The target is thioredoxin: MEIIILGSGCPNCRKLEENAKKAAAELKIKAKFSKITDYAKMAEYGISATPALVIDGEVVLSGTYSSAQAIKEILGDYI

The starting binder is a nanobody, numbered sequentially along its chain: QVQLQESGGGLVQAGGSLRLSCAASGNTRRTRGLGWYRQAPGKEREFVAAINGLGNTNYADSVKGRFTISRDNAKNTVYLQMNSLKPEDTAVYYCASIAQKYWGQGTQVTVSS

The two are predicted to dock like this:
């Protein structure tokens, strides 16, 4: 499972990344995390707002962060 | 193991319209986001438009207001409605998954003046 954070280190971007890592750890998911900070590359994901969360090539959140519990529910649809 | 198939290209007069289709087949459950790219002869491939799994869209500045990307989830098909076409829109148009893992073979669009 590949998880990508779209965003450039803003407080909400850091919070989304932290919560996504916590959620994956709680579900014992083996995930590869990466970040994309280039806005031109982000546009190719169809987003207009950061942060965004990408799971296995699909955008699942855009324009906000979410709690670790909310992300666990999202990840549950992928396991 | 997703296959992408473009269709709808052709020859059109400047100011005219075309609609491209990209049909996705195979394991498409988690490959719902698709984008369009184009490449004119002697030029680098460029981003045109994308629609993601949430339904958000983004467009290159050169096509904003003229092109509309849309999705039919029941048919696993993404469309690119191209209006007010210009000769500079002439290119091979490629469909790709959002992460650019899968690519179609391309469809030629030629806009004559």

All structures and binding outcomes here are computed predictions, with no experimental affinity measurements behind them.

## Trial 1: Gly33

In the binder's CDR1, Gly33 makes a backbone hydrogen bond to the target's Glu58. How does swapping glycine 33 to phenylalanine affect the predicted favorability of binding?

It drops sharply, and the starting sequence remains the working design. The variant has no reliable bound structure. Glycine lets a backbone approach its partner closely, so a bulky ring probably has no room here.

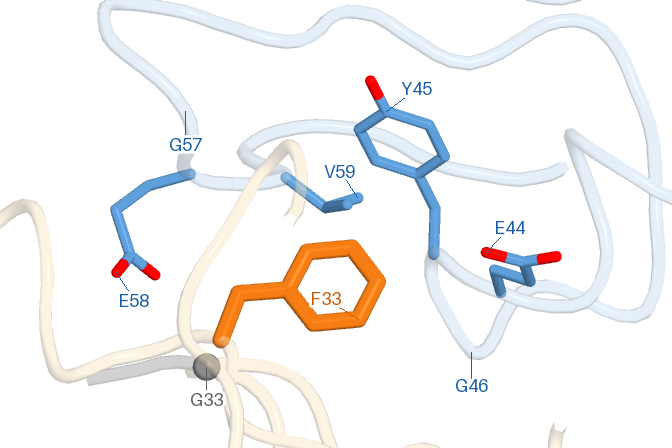
Glycine 33 to phenylalanine, overlaid on the earlier pose near target Glu58 and Val59, with the old side chain gray, the new one orange and target residues blue. Only one of the repeated predictions is pictured each time, with dashes for its possible hydrogen bonds; some don't hold up in repeat predictions, and the text doesn't count them.

## Trial 2: Asn58

The binder's Asn58, in CDR2, rests against the target's Ala43 and Gly46 and hydrogen-bonds to the backbone of Ile47. Is swapping asparagine 58 to tyrosine predicted to strengthen or weaken binding?

It is predicted to weaken it greatly, and the swap is dropped. No dependable placement on the target emerges. A compact amide suits exposed backbone, whereas tyrosine is likely too large to bond in the same spot.

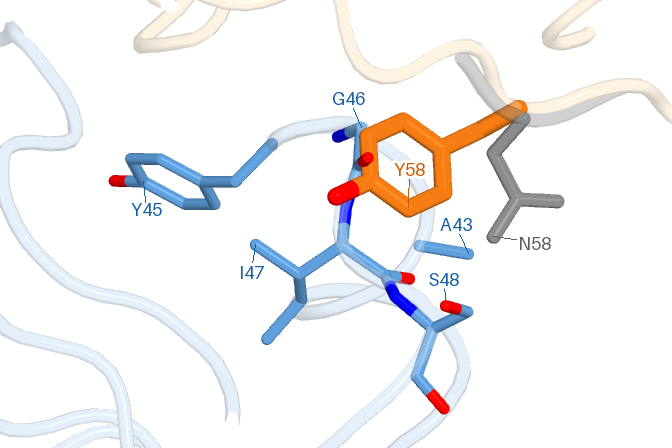
Asparagine 58 to tyrosine, overlaid on the earlier pose beside target Ala43, Gly46 and Ile47.

## Trial 3: Ile98

Ile98, in the binder's CDR3, leans on the target's Tyr45. With isoleucine 98 swapped to leucine, would the binder be expected to hold on more firmly?

Yes, more firmly, and Leu98 joins the working design. It still lies against Tyr45. Elsewhere, the binder's Arg30 leaves the target's Asp77 and Tyr78 to settle against Asp56 and form a salt bridge. Leucine branches farther from the backbone and may fit the ring better, though the new charge pair could also contribute.

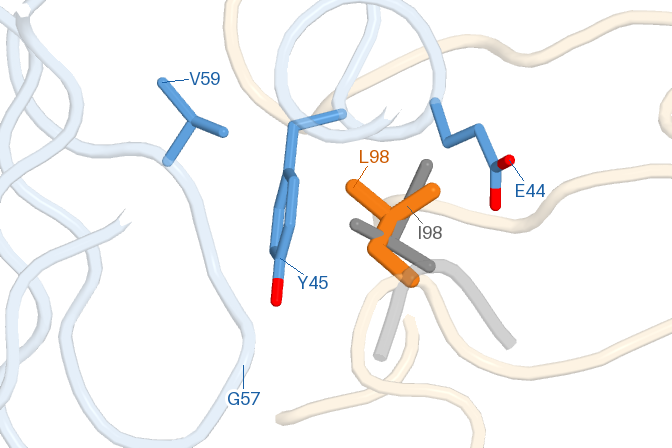
Isoleucine 98 to leucine, with target Glu44, Tyr45, Gly57 and Val59.

## Trial 4: Asn56

The binder's Asn56, in CDR2, only grazes the target's Gly46. What does swapping asparagine 56 to glutamate do to the predicted favorability of binding?

It falls steeply, so Asn56 stays. The variant cannot be placed on the target with confidence. The sparse original contact does not explain this, though the added charge may lack a partner in this version of the loop.

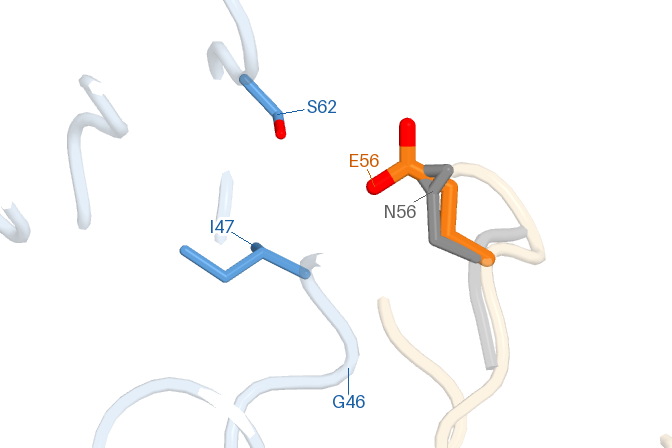
Asparagine 56 to glutamate, overlaid on the earlier pose near target Gly46, Ile47 and Ser62.

## Trial 5: Thr57

Next door in the binder's CDR2, Thr57 also just brushes the target's Gly46. Is swapping threonine 57 to phenylalanine predicted to tighten or loosen binding?

It is predicted to tighten it, and Phe57 is carried forward. Its backbone now hydrogen-bonds to the backbone of Gly46. Since the new bond does not involve the ring, the benefit may come from how phenylalanine positions the loop.

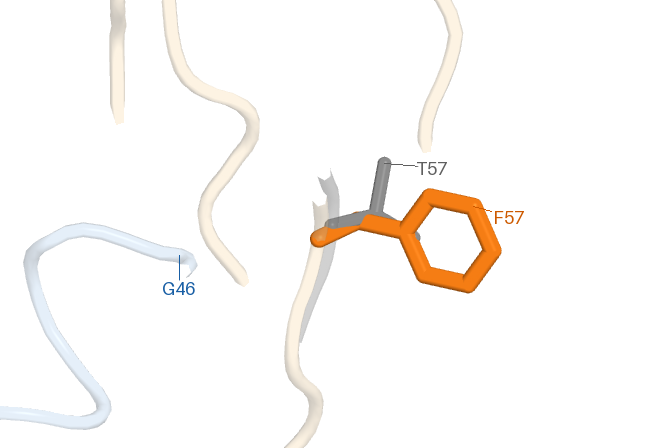
Threonine 57 to phenylalanine, beside target Gly46.

## Trial 6: Gln100

Gln100, in the binder's CDR3, hydrogen-bonds to the target's Glu44. Would swapping glutamine 100 to tyrosine give a firmer predicted hold?

No, a looser one, and the working design keeps Gln100. Tyrosine also hydrogen-bonds to Glu44, so the contacts do not account for the loss. Flexible glutamine may simply reach the carboxylate more comfortably than a rigid ring does.

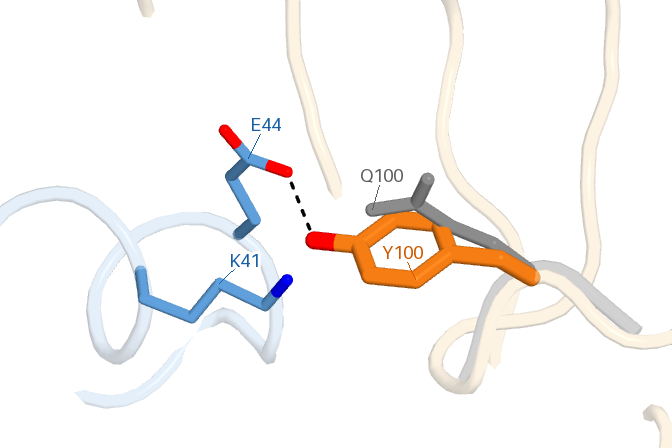
Glutamine 100 to tyrosine, with target Lys41 and Glu44.

## Trial 7: Leu98

The binder's Leu98 sits against the target's Tyr45 in the working design. How is the computed favorability of binding affected by swapping leucine 98 to valine?

It goes down, and Leu98 is retained. Valine still meets Tyr45. The binder's Phe47 and Ala99 gain contact with the target's Ala43 and Gly57, respectively, while its Asn58 loses contact with Gly46. Both valine and isoleucine branch right beside the backbone and both trail leucine, suggesting that shape matters as well as hydrophobicity.

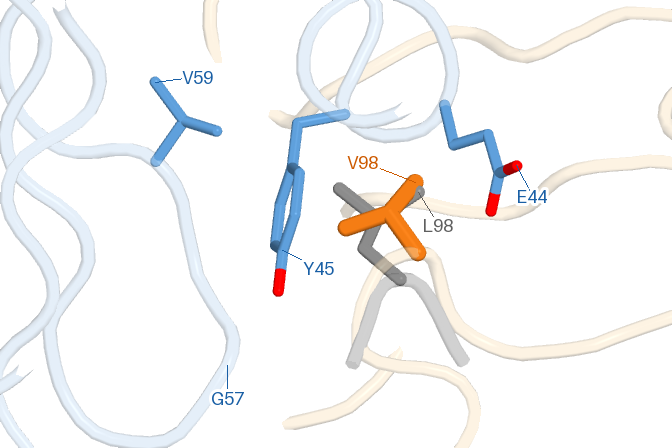
Leucine 98 to valine, with target Glu44, Tyr45, Gly57 and Val59.

## Trial 8: Leu54

Leu54, in the binder's CDR2, lies across the target's Val59, Val60 and Leu61. Should swapping leucine 54 to phenylalanine strengthen or weaken predicted binding?

It weakens it substantially, so Leu54 stays. No trustworthy binding arrangement is found. This stretch of target strand is nonpolar, but a broad, flat ring probably fits it less well than leucine's branched tip.

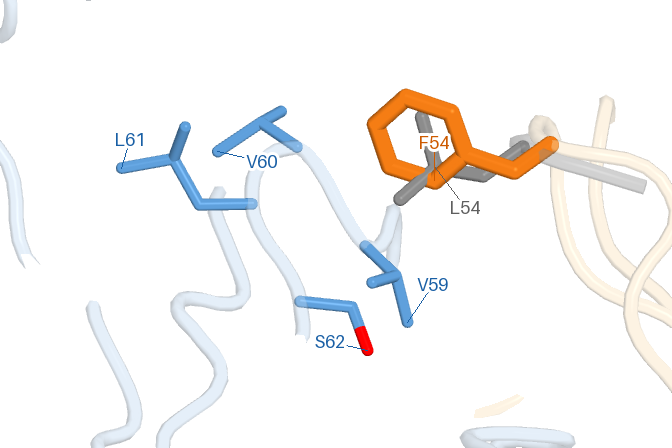
Leucine 54 to phenylalanine, with target Val59, Val60, Leu61 and Ser62.

## Trial 9: Asn52

The binder's Asn52, in CDR2, hydrogen-bonds to the backbone of the target's Tyr45 and Gly46 and touches Val59. With asparagine 52 swapped to phenylalanine, is the binder expected to grip more firmly?

No, far less firmly, and the swap is discarded. The modelled complex becomes unreliable. Phenylalanine's side chain cannot make hydrogen bonds like an amide's, and it likely crowds the space between the target's loop and strand.

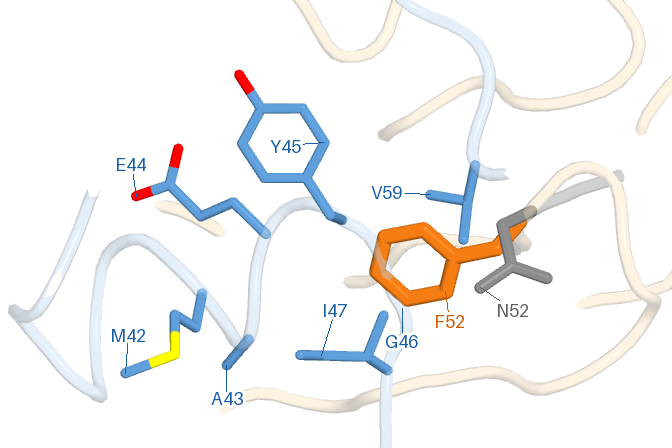
Asparagine 52 to phenylalanine, overlaid on the earlier pose near target Tyr45, Gly46 and Val59.

## Trial 10: Ala99

Ala99, in the binder's CDR3, makes only glancing contact with the target's Tyr45 and Gly57. How does swapping alanine 99 to serine affect the predicted favorability of binding?

It is essentially unaffected, and the working design keeps Ala99. Serine skims the same two residues. Its hydroxyl apparently finds no partner on the target but is small enough to be tolerated.

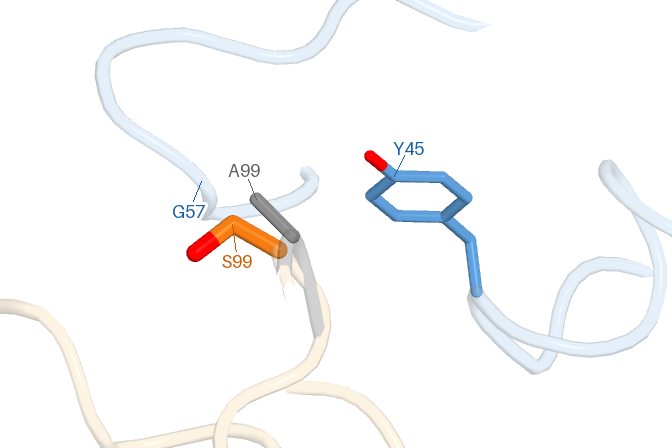
Alanine 99 to serine, with target Tyr45 and Gly57.

## Trial 11: Asn56

In the working design, which carries Phe57 and Leu98, the binder's Asn56 lightly touches the target's Gly46 and Ser62. Is swapping asparagine 56 to glutamate here predicted to strengthen or weaken binding?

It is predicted to strengthen it, and Glu56 enters the working design. Glutamate hydrogen-bonds to Ser62, while the binder's Asn52 gives up its bond to the Gly46 backbone. The same swap fares badly in trial 4, and Phe57 is the only sequence difference between the two variants. That neighbor plausibly sets the loop so that the carboxylate can reach Ser62.

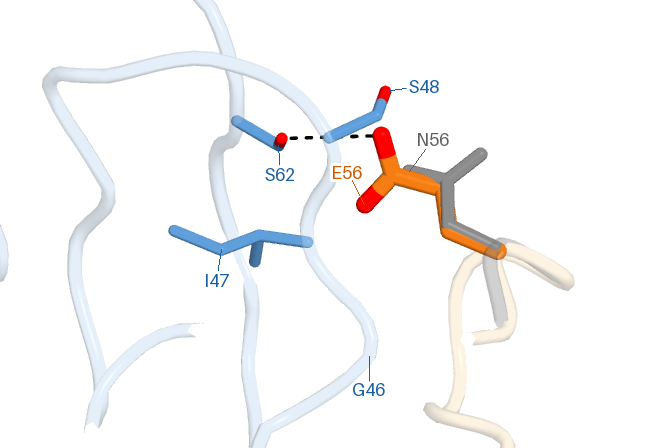
Asparagine 56 to glutamate, with target Gly46, Ile47, Ser48 and Ser62.

## Trial 12: Leu54

The binder's Leu54 still spans the target's Val59, Val60 and Leu61. Would swapping leucine 54 to threonine make the modelled hold firmer?

No, it is less firm, and Leu54 remains. Threonine reaches only Val59. The binder's Glu56 gains a hydrogen bond to the backbone of the target's Ser48, but this apparently cannot make up for the lost nonpolar contact.

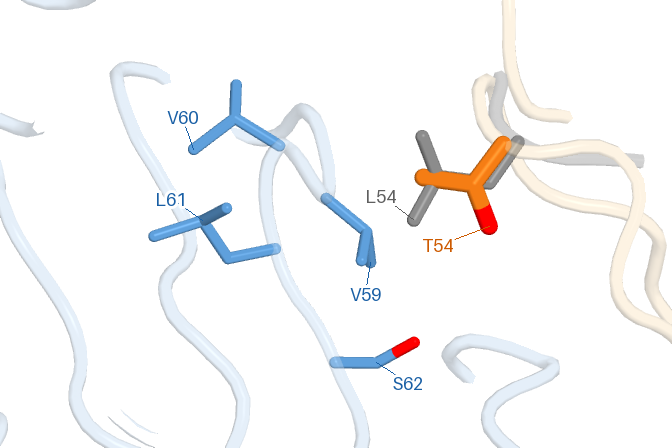
Leucine 54 to threonine, with target Val59, Val60, Leu61 and Ser62.

## Trial 13: Glu56

The binder's Glu56 hydrogen-bonds to the target's Ser62. What happens to the computed favorability of binding on swapping glutamate 56 to valine?

It falls a long way, so Glu56 is kept. The prediction yields no convincing complex. Valine is short and nonpolar and cannot replace the bond to serine. Its branching may also disturb a loop that already seems sensitive to its sequence.

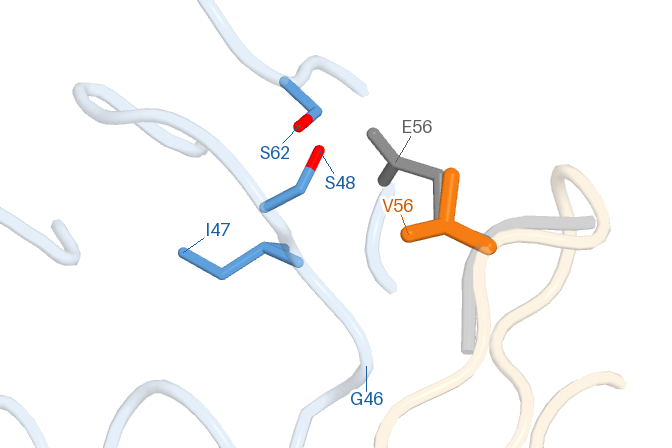
Glutamate 56 to valine, overlaid on the earlier pose near target Gly46, Ser48 and Ser62.

## Trial 14: Ala50

Ala50, in the binder's CDR2, nestles against the target's Glu44. Is swapping alanine 50 to glycine predicted to tighten or loosen binding?

It is predicted to loosen it, and Ala50 stays. Glycine makes only faint contact with Glu44 and Gly46. The binder's Tyr37 also stops packing against Glu44, and its Leu54 loses the target's Val60. Alanine's methyl group probably fills a small gap and helps hold the neighboring contacts in place.

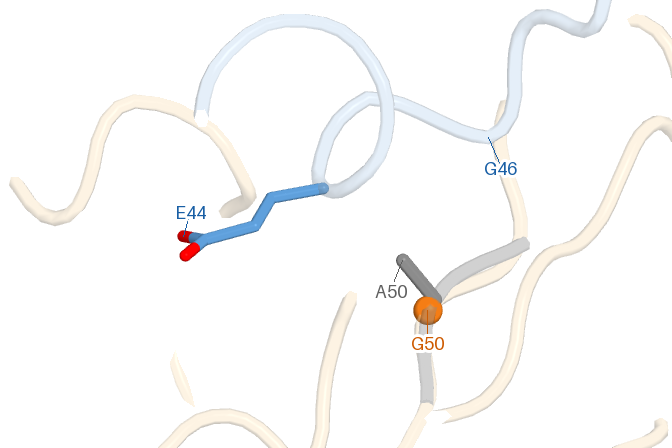
Alanine 50 to glycine, with target Glu44 and Gly46.

## Trial 15: Leu54

In the working design, the binder's Leu54 covers the target's Val59, Val60 and Leu61. With leucine 54 swapped to serine, would the binder be expected to hold on more firmly?

No, much less firmly, and leucine is retained. No credible bound arrangement results. Small, polar serine likely leaves the nonpolar strand uncovered. Taken with the threonine and phenylalanine results, this suggests the site needs a hydrophobic side chain of about leucine's size and shape.

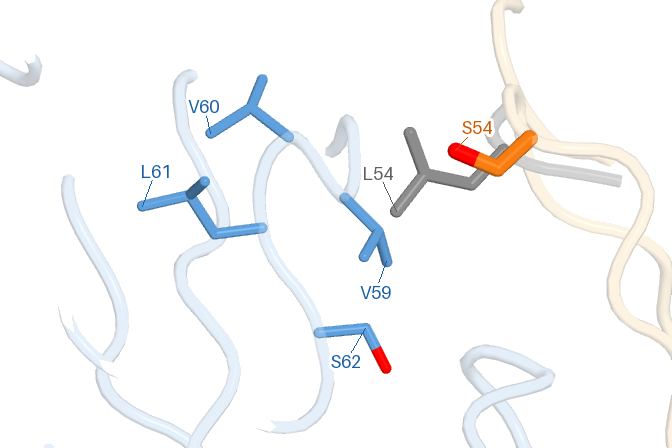
Leucine 54 to serine, overlaid on the earlier pose beside target Val59, Val60 and Leu61.

## Trial 16: Asn58

The binder's Asn58 now hydrogen-bonds to the backbone of the target's Ala43, Gly46 and Ile47, and fits against Ala43 and Gly46. How is the predicted favorability of binding affected by swapping asparagine 58 to tryptophan?

It drops sharply, and the working design is unchanged. The variant's position on the target is too uncertain to interpret. Like tyrosine, tryptophan is probably too bulky for this spot and unable to reproduce the amide's bonds.

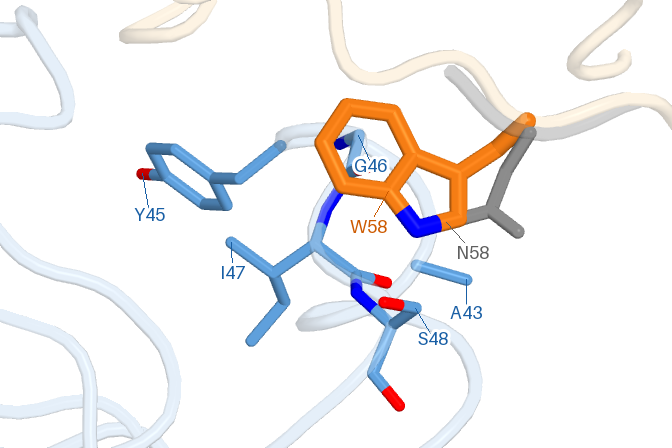
Asparagine 58 to tryptophan, overlaid on the earlier pose near target Ala43, Gly46 and Ile47.

## The final design

The best design overall carries three swaps: isoleucine 98 to leucine, threonine 57 to phenylalanine and asparagine 56 to glutamate. It is predicted to bind far better than the starting design, although confidence in the modelled interface is only moderate.

Its sequence is: QVQLQESGGGLVQAGGSLRLSCAASGNTRRTRGLGWYRQAPGKEREFVAAINGLGEFNYADSVKGRFTISRDNAKNTVYLQMNSLKPEDTAVYYCASLAQKYWGQGTQVTVSS

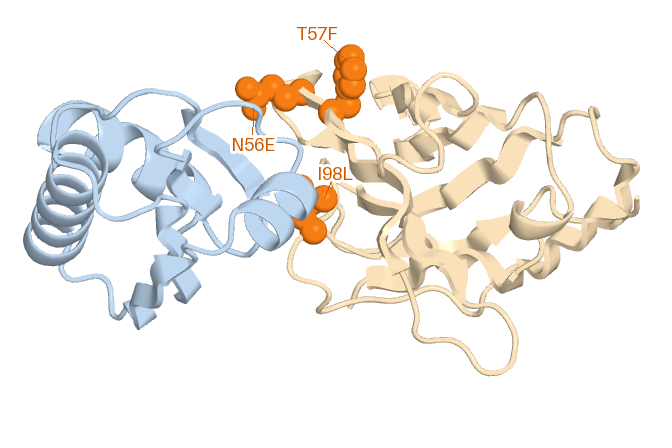
The whole final complex, with the target pale blue, the binder pale orange and the side chains that differ from the start as orange spheres.

## What this target wants from a binder

The predictions favor close bonding to the target's backbone from Ala43 to Ile47. The binder supplies it with compact amides at Asn52 and Asn58 and the main chain of Phe57. The target's Glu44 takes hydrogen bonds from the binder's Tyr37 and Gln100 and rests against Phe47 and Ala50. In CDR1, the backbone of Thr31, Arg32 and Gly33 bonds to the target's Glu58. Arg30 pairs with the target's Asp56 and Arg29 bonds to the backbone of Asp77, though neither arginine is tested by a swap.

For nonpolar contact, the predictions favor leucine at binder position 54, over the target's Val59 to Leu61, and at position 98, against Tyr45. They favor glutamate at binder position 56 to reach the target's Ser62, but only with Phe57 beside it. Position 99 tolerates alanine or serine.

On the binder, they argue against aromatic rings at positions 33, 52, 54, 58 and 100, small polar side chains at 54, valine at 56 or 98, and glycine at 50.